Student: The target is the RNA-binding protein KhpA from Lentisphaera: MLSFLKKLFGLESSNAGDFYPQPVGGDEDLVQLVKFMVVRMVDEPEAVQVRGENNDKGFQITVKCNQSDIGKIIGKAGKNIQALRALVSGAGVRGSRRVSVEIED

The starting binder is a nanobody: QVQLVESGGGLVQAGGSLRLSCAASGILSRIKSYGWYRQAPGKERELVAGIFTKSGRTYYADSVKGRFTISRDNAKNTVYLQMNSLKPEDTAVYYCAASESTFFIGDYWGQGTQVTVSS

Predicted structure:
């Protein structure tokens, strides 16, 4: 978890040398961040699928899960999904585009 | 752009039933989900039930499962909350919300309708 977050936010270099400054908060890293968090919120982690795609509004991350787990991702008063969206938006700002998280409908 | 008008609230005795309605109007093509929220005095607003516009799949908070049913009439652009076996703790202002997101997050809100359940 911590190592993945360091990589995602550019706190450690992703190249073979520590001096190769690359953005490590790329699209796939955001998808893996969302999946990592969602599988820890739900009762059926094996049913969780997370994918990303670009659209006219930015980069959209789509979560598929069992219907019984949707409420666990939302959390009481929406606090879980609000925190997840805030984290993903912060990580995606370096890409100069909007990042969103949606449930597959 | 989207207007939501709730109705159907009122006073009911414990064990009774009420059906809330939420009439949606305006430009609804971007709406991906509807939700019912409730807020009791001094408490946080909480999601009670939700419905996706495409699939019709539903969500319920644990506190209302088996007692409440959300449904939608596409022809009337109306969302319903059937509330059965009502308890005093269901007393709250109930809000209809519409979202351009699938997470039932309220981008648009109704004015609210009071539900009071007496013992």
């Amino acid at each position: 978890m911590l190592s993945f977050l360091k990589k995602l936010f550019g706190l450690e270099s992703s190249n073979a040398g520590d001096f190769y400054p690359q953005p490590v908060g790329g699209d796939e890293d955001l998808v893996q961040l969302v999946k990592f968090m969602v599988v820890r919120m739900v009762d059926e982690p094996e049913a969780v699928q997370v994918r990303g795609e670009n659209n006219d509004k930015g980069f959209q991350i789509t979560v598929k899960c069992n219907q019984s787990d949707i409420g666990k991702i939302i959390g009481k008063a929406g606090k879980n999904i609000q925190a997840l969206r805030a984290l993903v938006s912060g990580a995606g700002v370096r890409g100069s585009r909007r990042v969103s998280v949606e449930i597959e409908d | 752009q989207v207007q939501l008008v709730e109705s159907g609230g009122g006073l009911v005795q414990a064990g009774g039933s009420l059906r809330l309605s939420c009439a949606a109007s305006g430009i609804l093509s971007r709406i991906k989900s509807y939700g019912w929220y409730r807020q009791a005095p001094g408490k946080e607003r909480e999601l009670v039930a939700g419905i996706f516009t495409k699939s019709g799949r539903t969500y319920y908070a644990d506190s209302v499962k088996g007692r409440f049913t959300i449904s939608r009439d596409n022809a009337k652009n109306t969302v319903y909350l059937q509330m059965n076996s009502l308890k005093p703790e269901d007393t709250a202002v109930y809000y209809c919300a519409a979202s351009e997101s699938t997470f039932f997050i309220g981008d648009y809100w109704g004015q609210g309708t009071q539900v009071t359940v007496s013992s």

Where do they meet?

Tutor: At a site combining a helical stretch of the target, from Gln67 to Arg85 with a loop partway along, and a strand leading into Glu104 and Asp105. Numbering is sequential along each chain, with no antibody scheme. Every structure and outcome here is a computed prediction, and none is a measurement.

Student: The first round is Arg30Tyr, in the binder's CDR1. The arginine sits near target Lys57, a like charge. What happens?

Tutor: In silico it ties with the start, which remains the working design. Tyr30 finds no lasting partner, so that repulsion probably costs little.

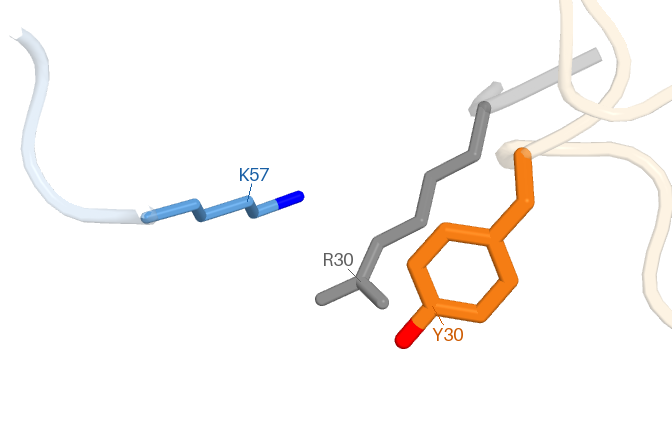
Arg30Tyr near target Lys57, with the old side chain in gray, the new one in orange and target residues in blue. Dashes in these pictures mark polar contacts in a single prediction; the text counts only contacts that most of the models share.

Student: And Glu100His in CDR3, where the glutamate has no stable contact with the target?

Tutor: The prediction is essentially unchanged, and Glu100 stays. Histidine makes no stable contact either, which likely explains the indifference.

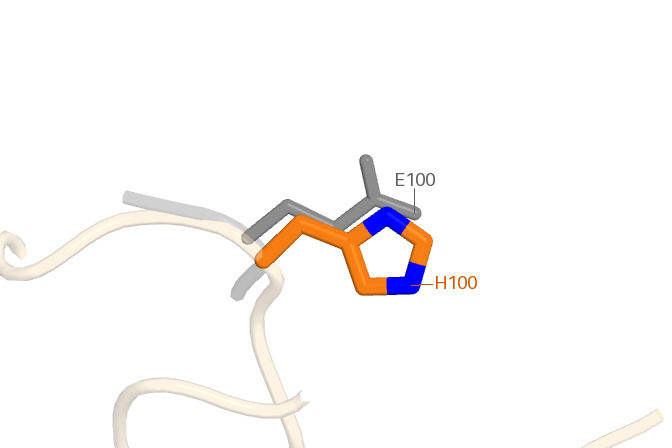
Glu100His, with no target residue close enough to be drawn.

Student: What about Phe52Asp in CDR2? The ring rests against target Ile70, Ile103 and Asp105.

Tutor: It underperforms by a wide margin, and the binder can no longer be placed reliably. Aspartate presumably fails to cover the isoleucines, while bringing negative charge close to the target's Asp105.

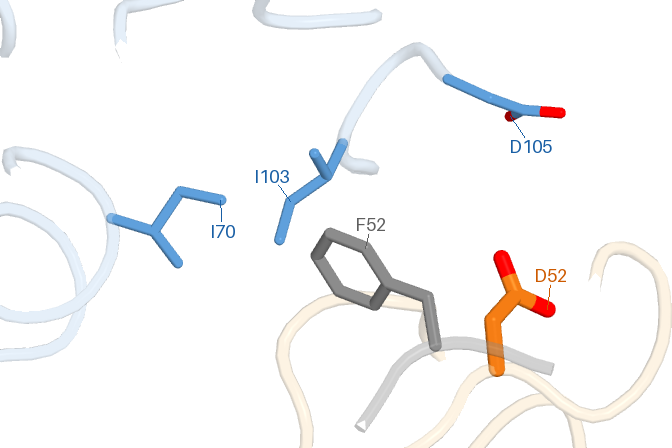
Phe52Asp with target Ile70, Ile103 and Asp105.

Student: Next is Thr58Ser, also in CDR2. The threonine's backbone hydrogen-bonds to target Gln67.

Tutor: The two come out level, so Thr58 is retained. Ser58 only grazes Gln67, suggesting that the bond is dispensable in this pose.

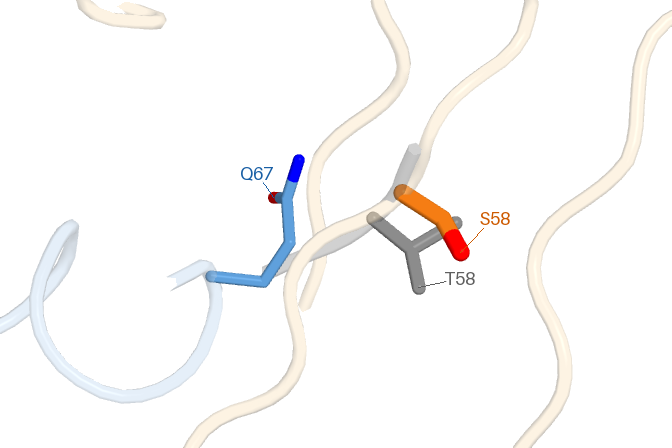
Thr58Ser beside target Gln67.

Student: Phe103Pro changes a CDR3 ring that lies against target Ile81, Val101, Glu102 and Ile103. How does it fare?

Tutor: It outperforms the start in silico and becomes the working design. Pro103 keeps both isoleucines, and the binder shifts: its Lys32 forms a salt bridge with target Glu102, and its Leu47 meets target Ala77 and Gly78. Binder Phe52 leaves target Ile103, and the backbone bonds from binder Lys54 and Thr58 go. Proline is compact and restricts the backbone, so it may hold CDR3 in a shape suited to this surface.

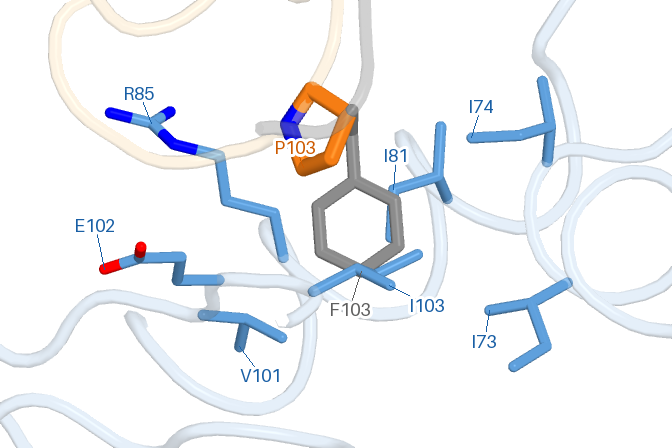
Phe103Pro among target residues including Ile81, Val101, Glu102 and Ile103.

Student: Now Phe52Arg, Lys54Arg and Thr102Asn together. Phe52 contacts target Ile70 and Asp105, and Lys54 brushes Asp105. Thr102, in CDR3, lies against target Ile81 and Arg85 and hydrogen-bonds to the backbone of target Val101.

Tutor: The combination underperforms badly, with no dependable binding mode. Blame can't be assigned, though losing Phe52 is a suspect, given how aspartate fares there.

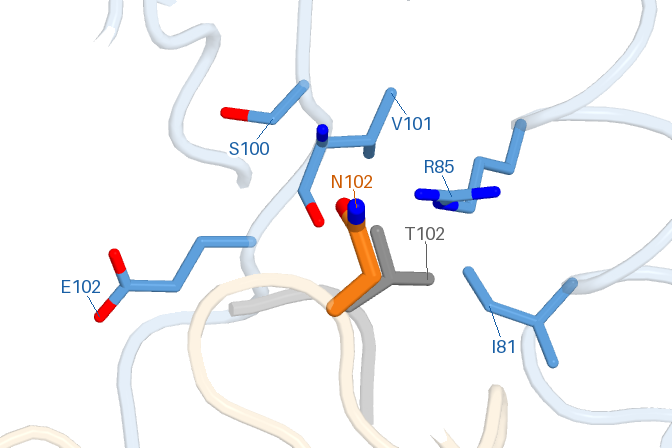
Thr102Asn, laid onto the earlier design's pose, with target Ile81, Arg85, Ser100, Val101 and Glu102.

Student: What of Pro103Val with Ile105Glu, both in CDR3? The proline touches target Ile81 and Ile103, and the binder's isoleucine touches target Ile81, Gln82 and Arg85.

Tutor: This pair underperforms the working design. Val103 contacts target Ile81 and Arg85, and Glu105 makes a salt bridge with Arg85. The pose moves, restoring some CDR2 contacts but losing those gained by binder Lys32 and Leu47. Either substitution could be responsible; a new salt bridge evidently doesn't guarantee a better prediction.

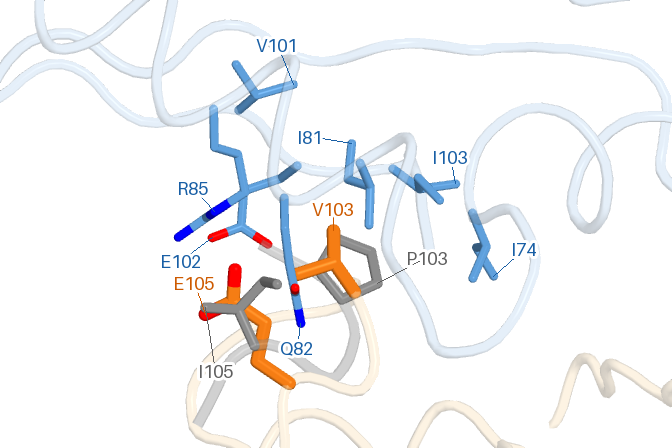
Pro103Val and Ile105Glu with target residues including Ile81, Gln82, Arg85 and Ile103.

Student: Then Tyr59Phe in CDR2 with Phe104Leu in CDR3. Both old rings lean on target Ile74, and the tyrosine also hydrogen-bonds to the backbone of target Gly75.

Tutor: Together they outperform the working design by a large margin and are carried forward. Phe59 covers target Ile70 as well as Ile74, while Leu104 hardly reaches Ile74. The binder resettles, with framework Tyr37, Glu46 and Leu47 against target Ala77, Lys76 and Ile74 respectively. Leu47 gives up its earlier partners, and the Lys32 salt bridge goes. Shedding the hydroxyl may let the ring sit on a more hydrophobic patch, but the substitutions share the credit.

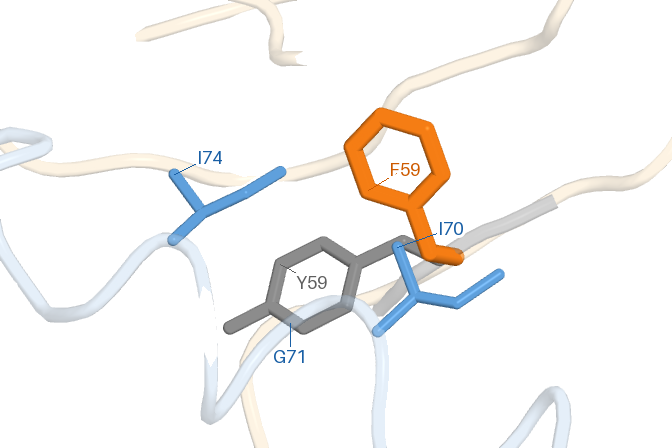
Tyr59Phe, with the old binder laid onto the new pose, beside target Ile70, Gly71 and Ile74.

Student: And Ile105Val alone? The binder's isoleucine now only skims target Ile81, Gln82 and Arg85.

Tutor: There is no real difference in silico, and the working design stands. Valine skims Ile81 and Arg85 too; at the rim, one carbon fewer probably matters little.

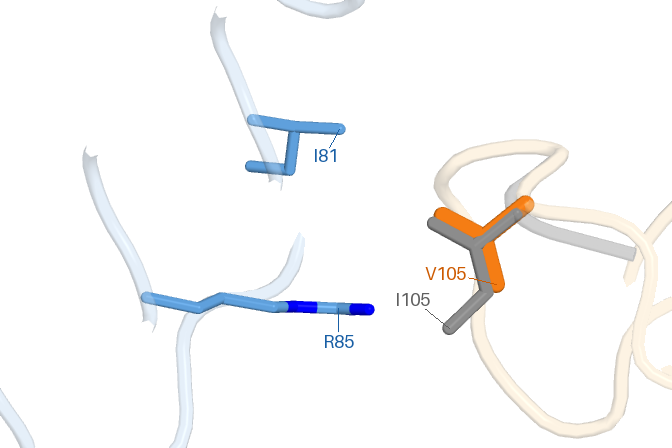
Ile105Val near target Ile81 and Arg85.

Student: Ser55Asp is in CDR2. The serine nestles against target Asp105, hydrogen-bonding through both backbone and side chain.

Tutor: It underperforms heavily. Asp55 scarcely meets target Asp105, and binder Lys54 loses its backbone bond to that residue, although binder Thr102 gains a contact there. Most likely, replacing a hydroxyl donor with a carboxylate turns a hydrogen bond into repulsion.

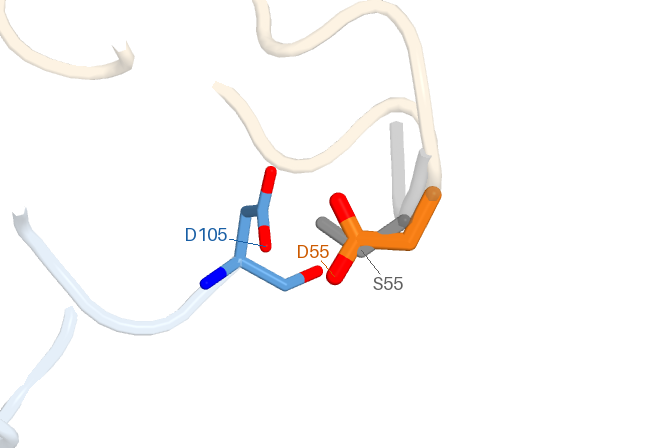
Ser55Asp beside target Asp105.

Student: How about Lys54Tyr, Arg57Thr and Ile105Val? In CDR2, Lys54 lies against target Asp105 and bonds to it through the backbone, while Arg57 hydrogen-bonds to the backbone of target Glu104. Binder Ile105 has those light contacts with target Ile81, Gln82 and Arg85.

Tutor: The set outperforms the working design and replaces it. Tyr54 preserves the lysine's contacts, Thr57 rests on target Gln67, and Val105 stays peripheral. Since valine alone changes little, the gain plausibly comes from CDR2, though the contacts don't show why.

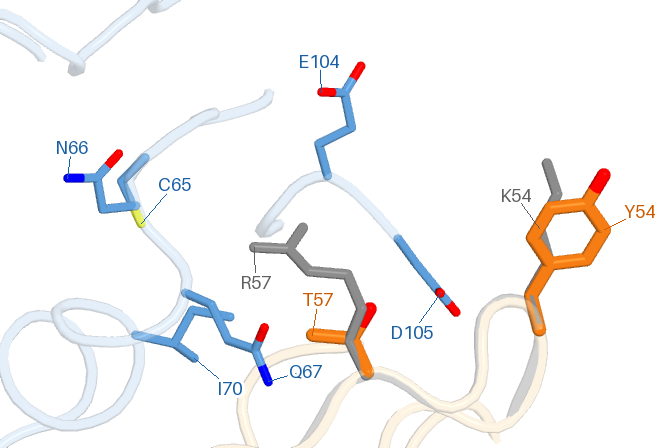
Arg57Thr and Lys54Tyr with target residues including Gln67, Glu104 and Asp105.

Student: Next, Phe52Tyr with Tyr54Arg. Phe52 spans target Ile70, Ile103 and Asp105, and Tyr54 has its packing and backbone bond with Asp105.

Tutor: In silico this underperforms severely. Yet Tyr52 keeps the same partners, and Arg54 even adds a hydrogen bond to the backbone of target Asp105. The contacts don't explain the drop. A hydroxyl beside the isoleucines might be costly, but arginine could also contribute.

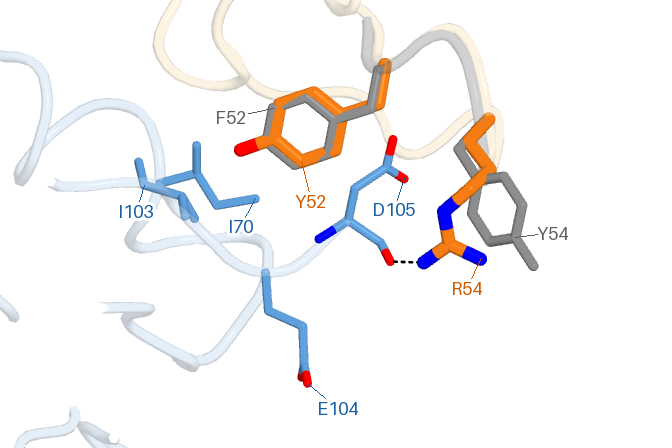
Phe52Tyr and Tyr54Arg with target Ile70, Ile103, Glu104 and Asp105.

Student: What if that same tyrosine, sitting against target Asp105, changes alone, as Tyr54Asn?

Tutor: The result is on a par with the working design, which keeps Tyr54. Asn54 loses the packing but holds the backbone bond, so the ring itself seems unnecessary.

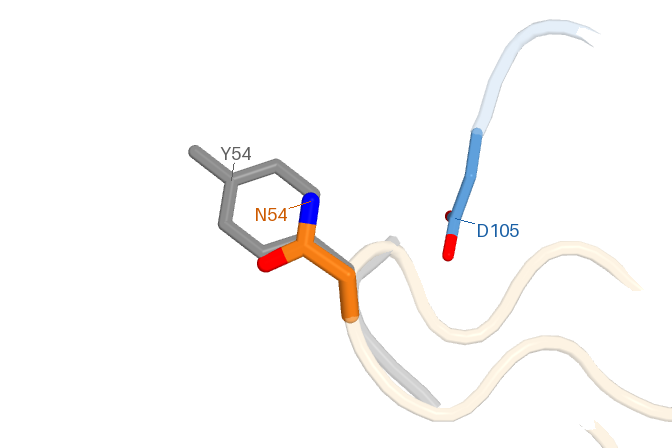
Tyr54Asn beside target Asp105.

Student: Now Tyr54Arg, Phe59Tyr and Leu104Phe. Tyr54 is bonded to target Asp105, Phe59 covers target Ile70 and Ile74, and Leu104 just reaches Ile74.

Tutor: They underperform, and the working design is unchanged. Arg54 forms a salt bridge with target Asp105, and Phe104 presses on Ile74. Tyr59 leaves Ile70 and hydrogen-bonds to the backbone of target Gly75 and Ala77. As the pose shifts, the binder's Lys32 bridge returns, its Leu47 moves from Ile74 to Ala77, and its Glu44 and Glu46 lose their contacts. This resembles the earlier arrangement, supporting the value of Phe59 with Leu104, though arginine clouds the comparison.

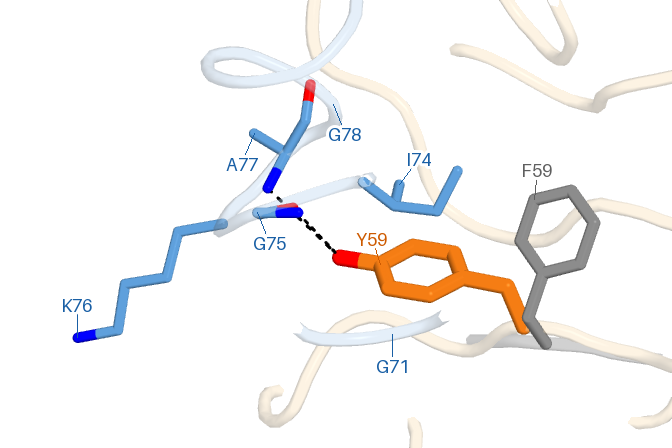
Phe59Tyr, with the old binder laid onto the new pose, beside target Gly71 and Ile74 through Gly78.

Student: And Pro103Trp? The proline now sits against target Ile81, Glu102 and Ile103.

Tutor: Tryptophan underperforms by a long way, leaving the binder's position uncertain. It is probably too bulky for this spot, and it removes proline's restraint on the loop.

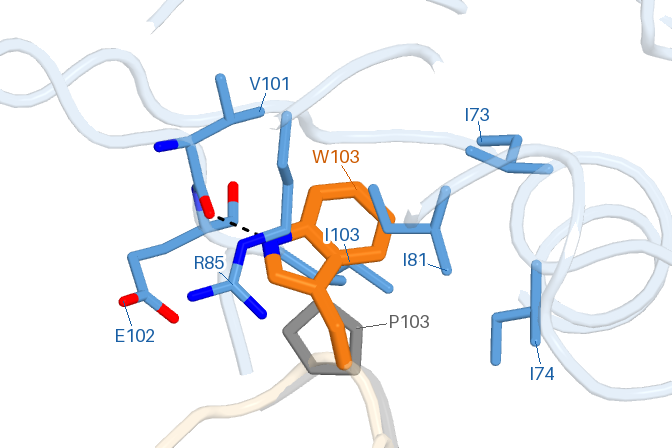
Pro103Trp among target residues including Ile81, Glu102 and Ile103.

Student: Thr53Pro comes with Leu104Asn. Thr53, in CDR2, makes only glancing contact with target Asp105, as Leu104 does with target Ile74.

Tutor: The variant greatly underperforms, and no trustworthy pose emerges. Proline might distort the turn that holds target Asp105, or asparagine might be too polar near Ile74. Lightly touching residues may still support a loop's shape.

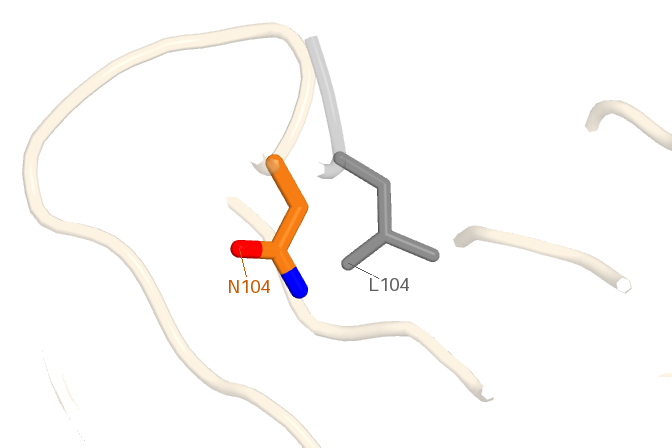
Leu104Asn, with no target residue close enough to be drawn.

Student: What about Phe52Lys, Thr53Asn and Tyr54Gly? All three old residues touch target Asp105, Thr53 only faintly, and Phe52 also covers target Ile70 and Ile103.

Tutor: They underperform sharply, without a well-defined complex. Lysine removes the ring from the isoleucines and glycine may loosen the turn, but their effects can't be separated.

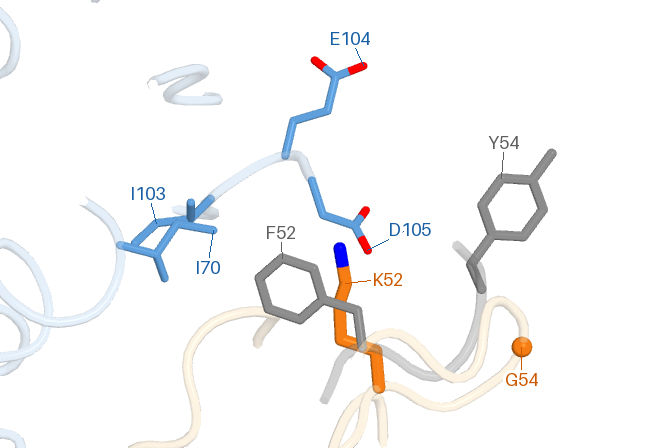
Phe52Lys and Tyr54Gly with target Ile70, Ile103, Glu104 and Asp105.

Student: And Ser55Asp on the present working design, where the serine still hydrogen-bonds to target Asp105?

Tutor: Again it underperforms by a large margin, this time with no settled placement at all. The same result in two backgrounds strengthens the case for charge repulsion.

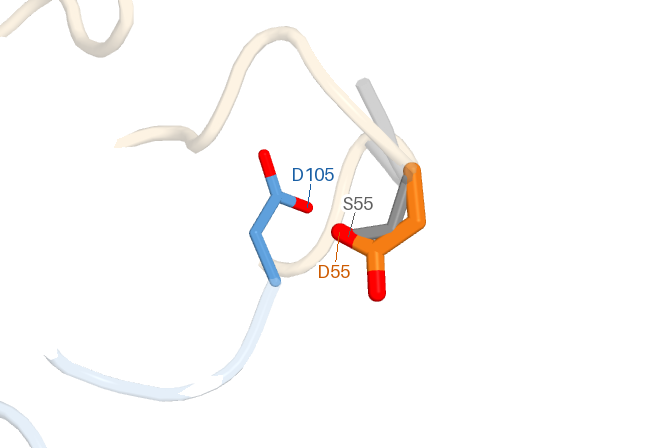
Ser55Asp, laid onto the earlier design's pose, beside target Asp105.

Student: Which design is best overall?

Tutor: The one from round eleven, carrying Lys54Tyr, Arg57Thr, Tyr59Phe, Phe103Pro, Phe104Leu and Ile105Val. It far outperforms the start in silico, and its interface is predicted with confidence. Its sequence is: QVQLVESGGGLVQAGGSLRLSCAASGILSRIKSYGWYRQAPGKERELVAGIFTYSGTTFYADSVKGRFTISRDNAKNTVYLQMNSLKPEDTAVYYCAASESTPLVGDYWGQGTQVTVSS

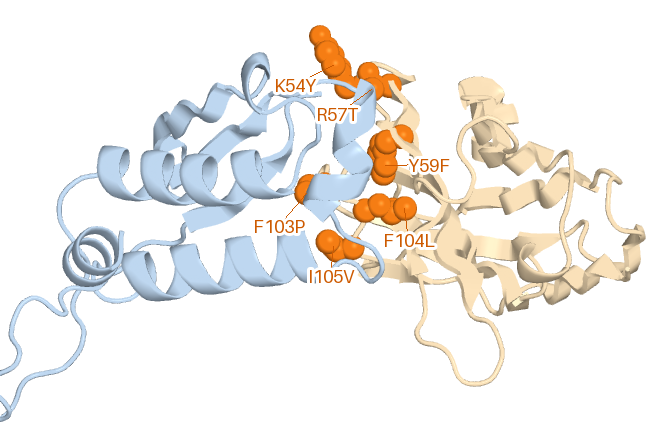
The final complex, with the target in pale blue, the binder in pale orange and side chains that differ from the start as orange spheres.

Student: So what does this target want from a binder?

Tutor: The predictions favor hydrophobic cover for its isoleucines: binder Phe52 over target Ile70 and Ile103, Phe59 over Ile70 and Ile74, and compact Pro103 against Ile81 and Ile103. Phe59 is favored together with Leu104.

Around that core they favor neutral hydrogen-bonding partners. Binder Ser55 and the backbone at 54 hold target Asp105, Thr58 meets target Gln67, and Thr102 engages target Glu102 and the backbone of Ile103. The framework joins in, with Leu47 on target Ile74 and salt bridges from Glu46 and Asp62 to target Lys76 and Lys72, though no substitution tests these.

Student: And what should a design avoid?

Tutor: The predictions disfavor aspartate at binder positions 52 and 55, and tryptophan at 103. Every variant that replaces Phe52 or introduces Arg54 underperforms, although most carry other changes. Binder positions 30 and 100 tolerate the substitutions tried, as do 58 for serine and 105 for valine. Added salt bridges are no sure route to stronger predicted binding; preserving the hydrophobic cover and the hold on target Asp105 looks more dependable.